# Side-chain swaps in a minibinder for a winged helix-turn-helix protein

The target is a winged helix-turn-helix domain-containing protein from Cyanophyceae.

Target sequence: MAGVYKIEISESEAKLKELLRKEKTGSGKERIQVLYLLKTKKAKTVTEAAEMLGRNRVTVQDWLGKYRQGGLEKLLSKKVSTGRPRKVPQWAEKALEKR

Starting minibinder: SREMREVNRLVDAAIDEIDDGFDEAPEPHAFIVRVLRRLFARIRALGLITDEEFRYLVAMAEEDDSDLYDEMFRFLRAQAAAAIRRR

The two are predicted to dock like this:
């Protein structure tokens, strides 16, 4: 059947649980949690996984894209993970502060 | 408001487009950026964000930082709502 593609998650359920216990960052835990939910079929779709985590669907898709390209190493890489563009305009700062 | 419902409809359509094409995209991040640029341009064309706000949103989408998407959509909706209130 052409066009039916599923994310292939090579890690076992037991390995994913171990990784969840060892991961120290909240963001890393969430990324591994997505894999766990899909591996165990507790979430059948990316949409379900995103809803269960309270995350934007685009965020979860982006994580799975990284996993597809380079596995756990790419998914969990240590980049500066939260940053606005280096120069935040003053009008953007004011808009964000109104929260 | 009716205008804000249109903004939300456009955002949902963009997210659906990403979901529909993601598995076949050879460069997933670049694909997401292309879809989001189109969305932001459409909202700019409706007069609901400024050129500066458009450029800021594009810069956020172009960052390779998965954690920015929630902030980006919040900012987009906040600016559109503010523009609608000023009318």
């Amino acid at each position: 059947m052409a066009g039916v593609y599923k994310i292939e998650i090579s890690e076992s359920e037991a390995k994913l649980k171990e990784l969840l216990r060892k991961e120290k960052t909240g963001s890393g835990k969430e990324r591994i949690q997505v894999l766990y939910l899909l591996k165990t079929k507790k979430a059948k779709t990316v949409t379900e996984a995103a809803e269960m985590l309270g995350r934007n669907r685009v965020t979860v898709q982006d994580w799975l894209g990284k996993y597809r390209q380079g596995g756990l190493e790419k998914l969990l890489s240590k980049k500066v993970s939260t940053g606005r563009p280096r120069k935040v305009p003053q009008w953007a700062e004011k808009a964000l502060e109104k929260r | 408001s009716r205008e804000m419902r249109e903004v939300n409809r456009l955002v949902d359509a963009a997210i659906d487009e990403i979901d529909d094409g993601f598995d076949e995209a050879p460069e997933p991040h670049a694909f997401i950026v292309r879809v989001l640029r189109r969305l932001f341009a459409r909202i700019r064309a409706l007069g609901l964000i400024t050129d500066e706000e458009f450029r800021y949103l594009v810069a956020m989408a172009e960052e390779d930082d998965s954690d920015l998407y929630d902030e980006m959509f919040r900012f987009l909706r906040a600016q559109a709502a503010a523009a609608i209130r000023r009318r």

All structures and effects on binding described here are computed predictions, not measurements.

## Helix 1 and the aromatic contacts

The first candidate swaps the binder's phenylalanine 22 to aspartate and glutamate 53 to tryptophan. Phe22, in helix 1, lies against target Gln61 and Gly65, while Glu53, in helix 3, meets target Trp91. The pair is predicted to destabilize the complex, so the starting design remains the running best. No reliable pose emerges; losing the ring may matter, but either swap could be responsible.

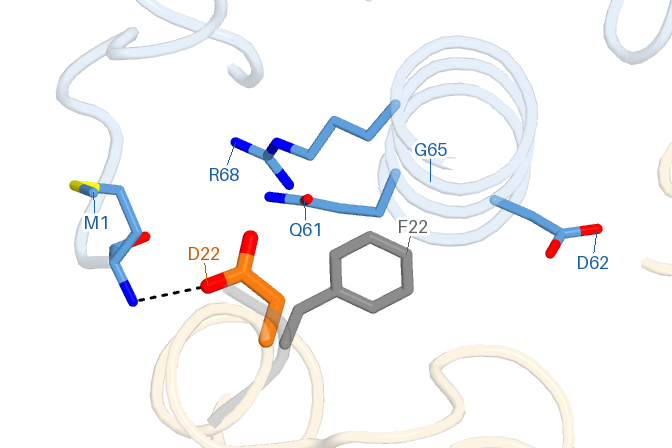
Phenylalanine 22 to aspartate near target Gln61, Gly65 and Arg68, with the old side chain gray, the new one orange and target residues blue. Only one of the repeated predictions is pictured each time, with dashes for its possible hydrogen bonds; only those that persist from model to model count as bonds in the text.

Next, phenylalanine 22 goes to arginine and alanine 25, in the following loop, to aspartate. Both original residues make backbone hydrogen bonds with target Arg68. The predicted complex is less stable, and its geometry is uncertain. Arginine might be repelled by target Arg68, though its effect is not isolated.

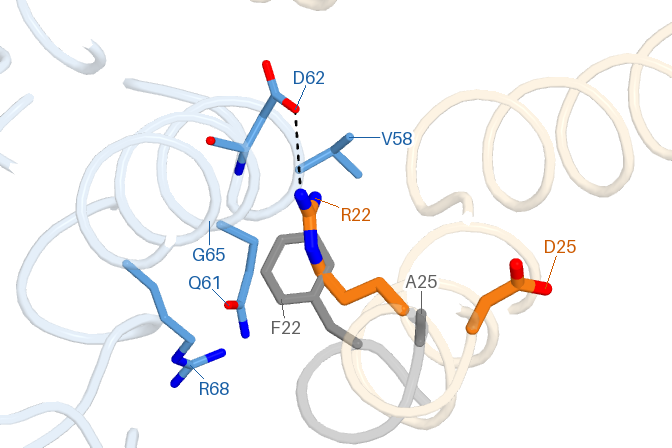
Phenylalanine 22 to arginine and alanine 25 to aspartate, near target Gln61, Gly65 and Arg68.

In helix 4, phenylalanine 73 to tyrosine alters a ring that rests on target Asn56 and Val58. This is predicted to destabilize the complex severely, leaving no dependable pose. Tyrosine adds only a hydroxyl, so the site may lack room or a hydrogen-bond partner for it.

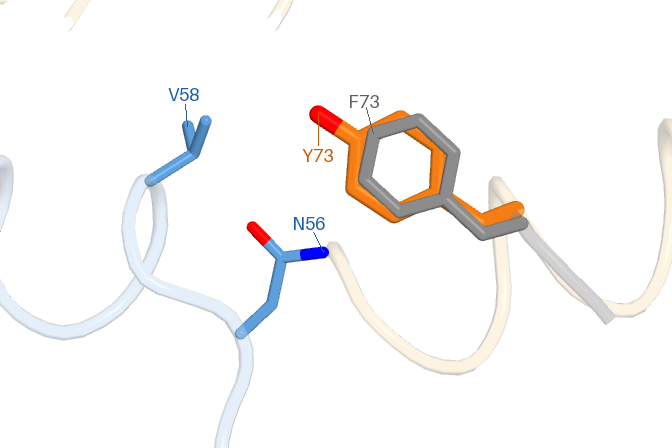
Phenylalanine 73 to tyrosine beside target Asn56 and Val58.

Another candidate combines alanine 59 to tyrosine with aspartate 70 to tryptophan. Ala59, in helix 3, has no consistent partner, whereas Asp70, in helix 4, forms a salt bridge with target Arg55. Strong destabilization is predicted, and the binder cannot be placed reliably. The lost charge pair and the added bulk are both plausible causes.

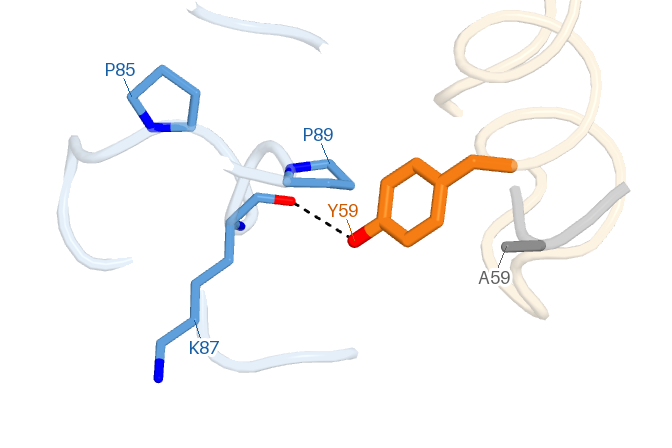
Alanine 59 to tyrosine near target Pro85, Lys87 and Pro89.

Phenylalanine 22 to tyrosine returns to the ring on target Gln61 and Gly65. Predicted stability is essentially unchanged, and the swap is not kept. Tyr22 retains the packing and hydrogen-bonds to target Asp62, but the binder loses hydrogen bonds from Asp19 to target Gln61 and from Ala25 to target Arg68. Gains and losses may cancel.

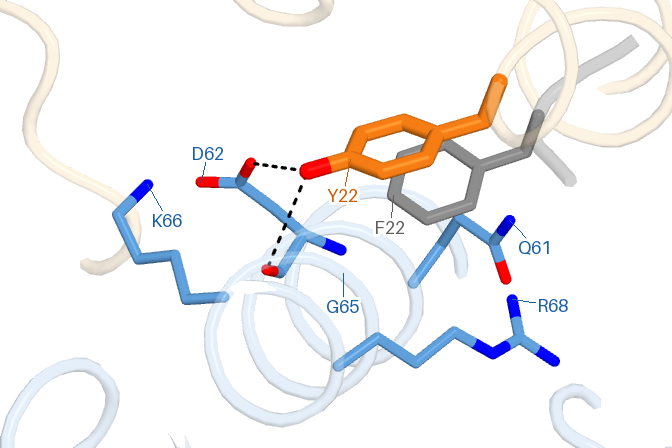
Phenylalanine 22 to tyrosine among target Gln61, Asp62 and Gly65.

## The acidic approach to helix 4

Aspartate 64 to glutamine neutralizes a binder loop residue that pairs with target Lys66 but also sits near the like charge of target Asp62. The swap is predicted to destabilize the complex. There is no trustworthy pose to inspect, but the salt bridge may be worth more than relief from the repulsion.

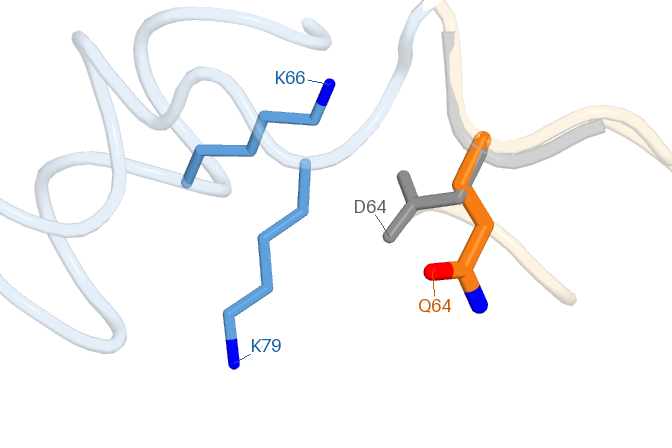
Aspartate 64 to glutamine near target Lys66 and Lys79.

Aspartate 67 to arginine reverses a helix 4 charge that bridges to target Arg31 and Arg55. The prediction is a destabilized complex with no settled arrangement. A positive side chain facing these arginines probably turns attraction into repulsion.

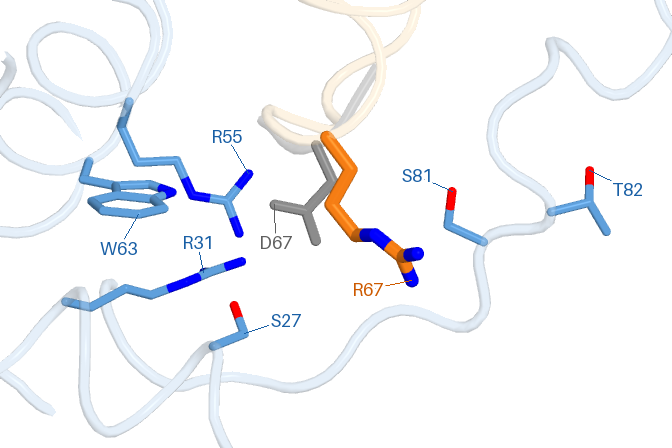
Aspartate 67 to arginine near target Arg31, Arg55 and Trp63.

## The faces of helices 1 and 4

Phenylalanine 22 to tyrosine now comes with phenylalanine 75 to leucine. Phe22 touches target Gln61 and Gly65, and Phe75, in helix 4, touches target Trp91 and Ala92. Together the swaps are predicted to stabilize the complex, and both enter the running best. Tyr22 again bonds to target Asp62, while Leu75 nestles against target Ala92 and Leu96. Because Tyr22 alone is neutral, leucine appears to make the difference, at least alongside it, perhaps by fitting this nonpolar patch better than a rigid ring.

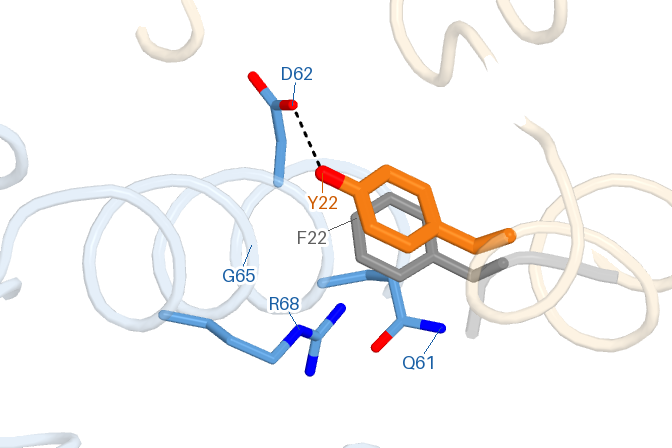
Phenylalanine 22 to tyrosine with target Gln61, Asp62, Gly65 and Arg68.

Aspartate 19 to leucine changes a helix 1 residue that, in the running best, only grazes target Arg57 and Gln61. A large stabilization is predicted, and the swap is carried forward. Leu19 packs against target Arg57, Val58 and Gln61. Even polar side chains such as arginine have hydrocarbon stems, and leucine probably covers these without the cost of burying a charge.

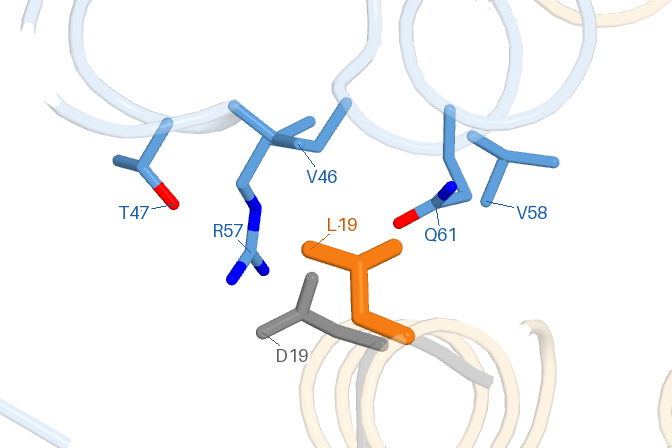
Aspartate 19 to leucine beside target Arg57, Val58 and Gln61.

On helix 4, aspartate 67 to asparagine accompanies phenylalanine 73 to valine. Asp67 now hydrogen-bonds to target Ser27 and pairs with target Arg31, and Phe73 leans on target Asn56. This candidate is predicted to destabilize the complex. Asn67 offers target Arg31 a hydrogen bond in place of the salt bridge, and Val73 hardly reaches target Asn56. Either loss could account for the result.

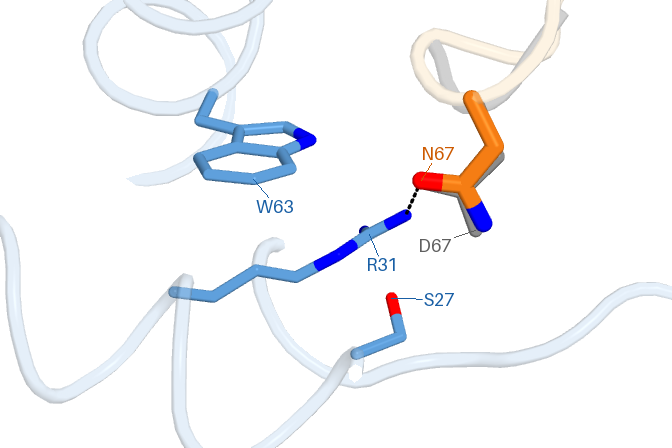
Aspartate 67 to asparagine near target Ser27, Arg31 and Trp63.

## Around the edges of the interface

Aspartate 65 to tryptophan enlarges a binder loop residue that just brushes target Lys79. The predicted complex is much less stable. Trp65 reaches target Ser81 and Pro85, but hydrogen bonds from binder Asp23 to target Tyr5 and binder Glu52 to target Trp91 disappear. Accommodating the large ring may shift the whole binder.

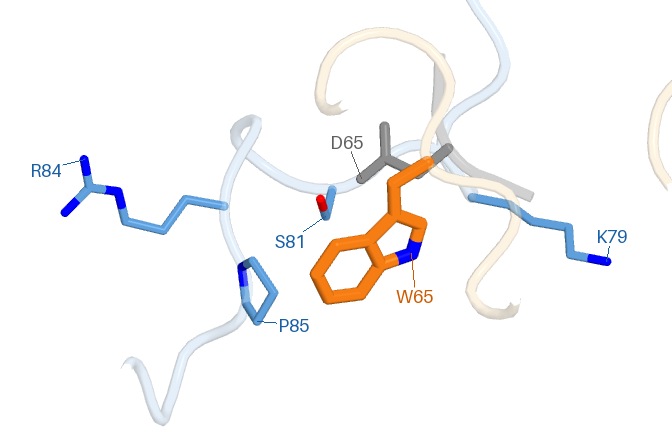
Aspartate 65 to tryptophan near target Lys79, Ser81 and Pro85.

The next pair is aspartate 23 to serine and glutamate 71 to glutamine. Asp23, in helix 1, bonds to target Tyr5 and forms a salt bridge with target Arg68; Glu71, in helix 4, rests on target Leu96. Destabilization is predicted. Gln71 keeps its packing, but Ser23 makes only glancing contact with target Arg68. That points toward position 23, although the swaps are not tested separately.

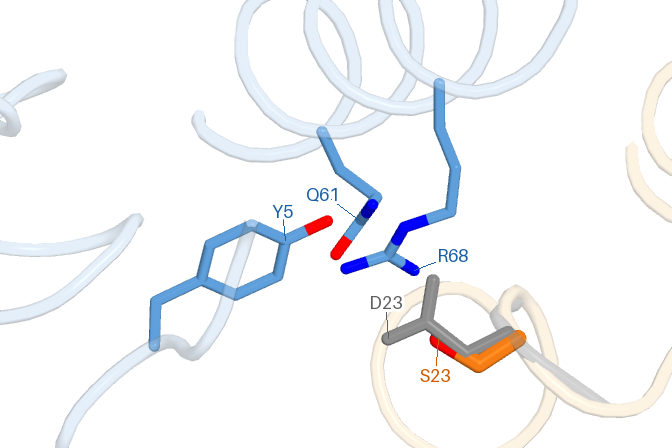
Aspartate 23 to serine near target Tyr5, Gln61 and Arg68.

Tyrosine 22 to isoleucine and glutamate 71 to phenylalanine replace, respectively, the ring on target Gln61, Asp62 and Gly65 and the acid on target Leu96. They are predicted to destabilize the complex greatly, and no clear pose results. Isoleucine may cover the target helix poorly, or phenylalanine may crowd its neighbors.

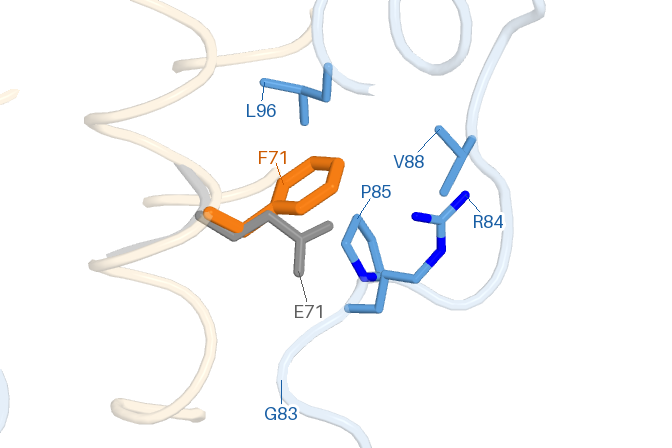
Glutamate 71 to phenylalanine near target Arg84, Val88 and Leu96.

## The target helix from Arg57 and a nearby loop

Aspartate 16 to glutamine alters a helix 1 residue that forms a salt bridge with target Arg57. This single swap is predicted to destabilize the complex sharply. The new pose is uncertain, but the result suggests that a neutral amide cannot stand in for the negative charge.

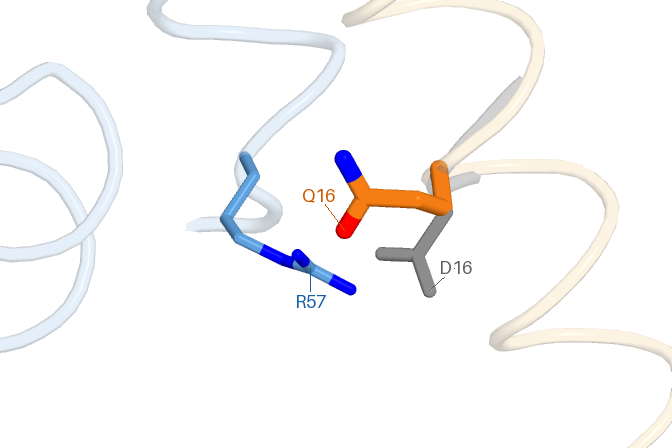
Aspartate 16 to glutamine beside target Arg57, with the variant laid onto the earlier design's pose.

Tyrosine 69 to leucine replaces a helix 4 ring spanning target Val58 and Asp62. Predicted stability falls. Leu69 holds on to target Val58 alone, and binder Ile15 loses touch with target Arg57. The smaller side chain probably cannot cover the same surface.

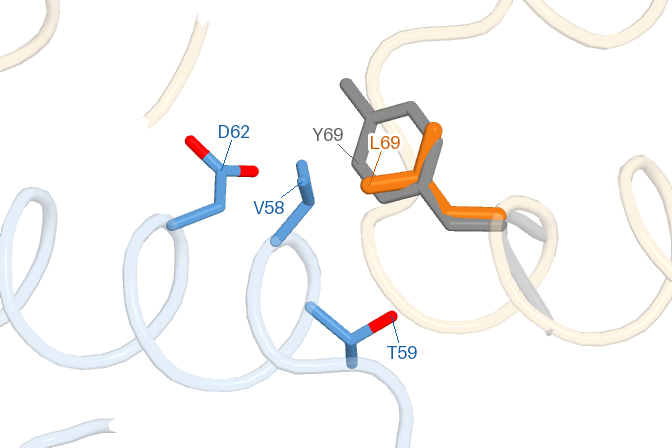
Tyrosine 69 to leucine beside target Val58, Thr59 and Asp62.

Glutamate 63 to tyrosine is paired with aspartate 65 to tryptophan. Glu63, in helix 3, hydrogen-bonds to target Thr82 and lies along target Arg84, while Asp65 skims target Lys79. The combination is predicted to destabilize the complex heavily and gives no reliable pose. Trp65 alone carries a large penalty, so this says little about Tyr63.

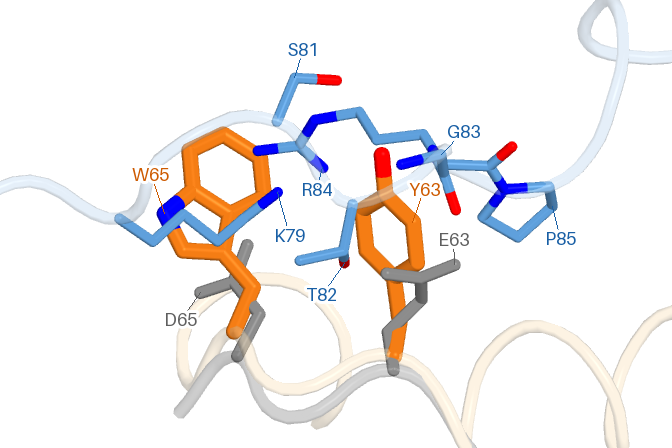
Glutamate 63 to tyrosine and aspartate 65 to tryptophan, laid onto the earlier design's pose near target Lys79, Thr82 and Arg84.

Tyrosine 22 to phenylalanine removes the hydroxyl from the ring bonded to target Asp62, while glutamate 71 to aspartate shortens the acid on target Leu96. The complex is predicted to be destabilized. Phe22 still packs but lacks the hydrogen bond, and Asp71 gains a salt bridge with target Arg84. Since the two rings were about equal earlier, these contacts do not clearly explain the decline; a lost bond from binder Asp70 to target Thr59 may contribute.

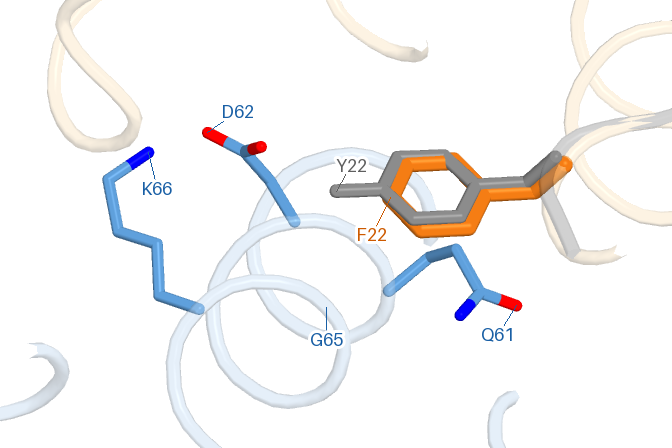
Tyrosine 22 to phenylalanine among target Gln61, Asp62 and Gly65.

In helix 1, isoleucine 15 to glutamine joins leucine 19 to valine. Both old residues press against target Arg57 and Val58, and Leu19 also reaches target Gln61. The pair is predicted to stabilize the complex and enters the running best. Gln15 keeps the packing and adds a hydrogen bond to target Arg57, Val19 touches only that arginine, and binder Asp12 gains a salt bridge to it. This polar network may outweigh the reduced packing, though neither swap can be credited alone.

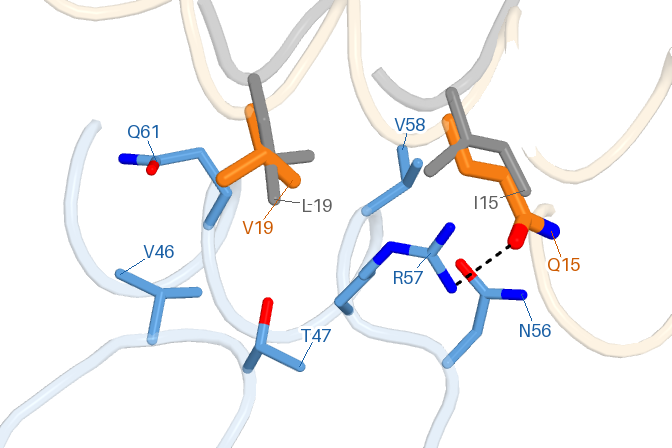
Isoleucine 15 to glutamine and leucine 19 to valine around target Arg57, Val58 and Gln61.

## The whole interface

The best design overall carries Gln15, Val19, Tyr22 and Leu75, and is predicted to form a far more stable complex than the starting design.

Final sequence: SREMREVNRLVDAAQDEIVDGYDEAPEPHAFIVRVLRRLFARIRALGLITDEEFRYLVAMAEEDDSDLYDEMFRLLRAQAAAAIRRR

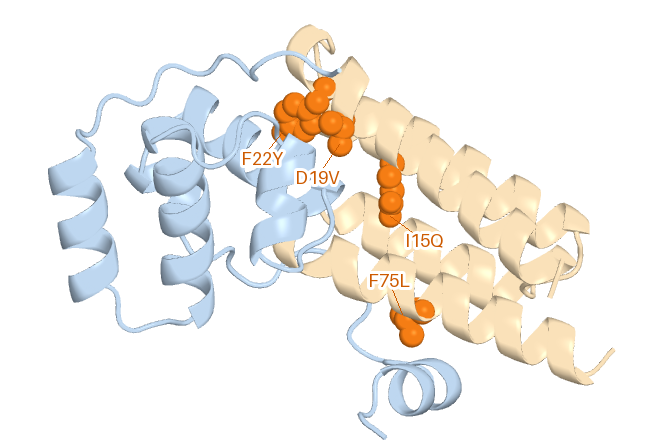
The final complex, with the target pale blue, the binder pale orange and side chains that differ from the start as orange spheres.

The predictions favor a binder that meets this target's basic residues with acids: Asp12 and Asp16 at target Arg57, Asp23 at target Arg68, Asp64 at target Lys66, Asp67 at target Arg31 and Asp70 at target Arg55. Single swaps support this most directly at positions 16, 64 and 67.

Along the target's stretch from Asn56 to Gly65, they favor aromatic binder residues: tyrosine or phenylalanine at 22, tyrosine at 69 and phenylalanine at 73. Position 19 suits an aliphatic side chain, either leucine or, together with Gln15, valine. Leucine at 75 suits the patch formed by target Ala92 and Leu96.

The predictions argue against neutralizing or reversing those acids, removing those rings, adding a hydroxyl at binder position 73 or placing tryptophan in the binder loop at 65.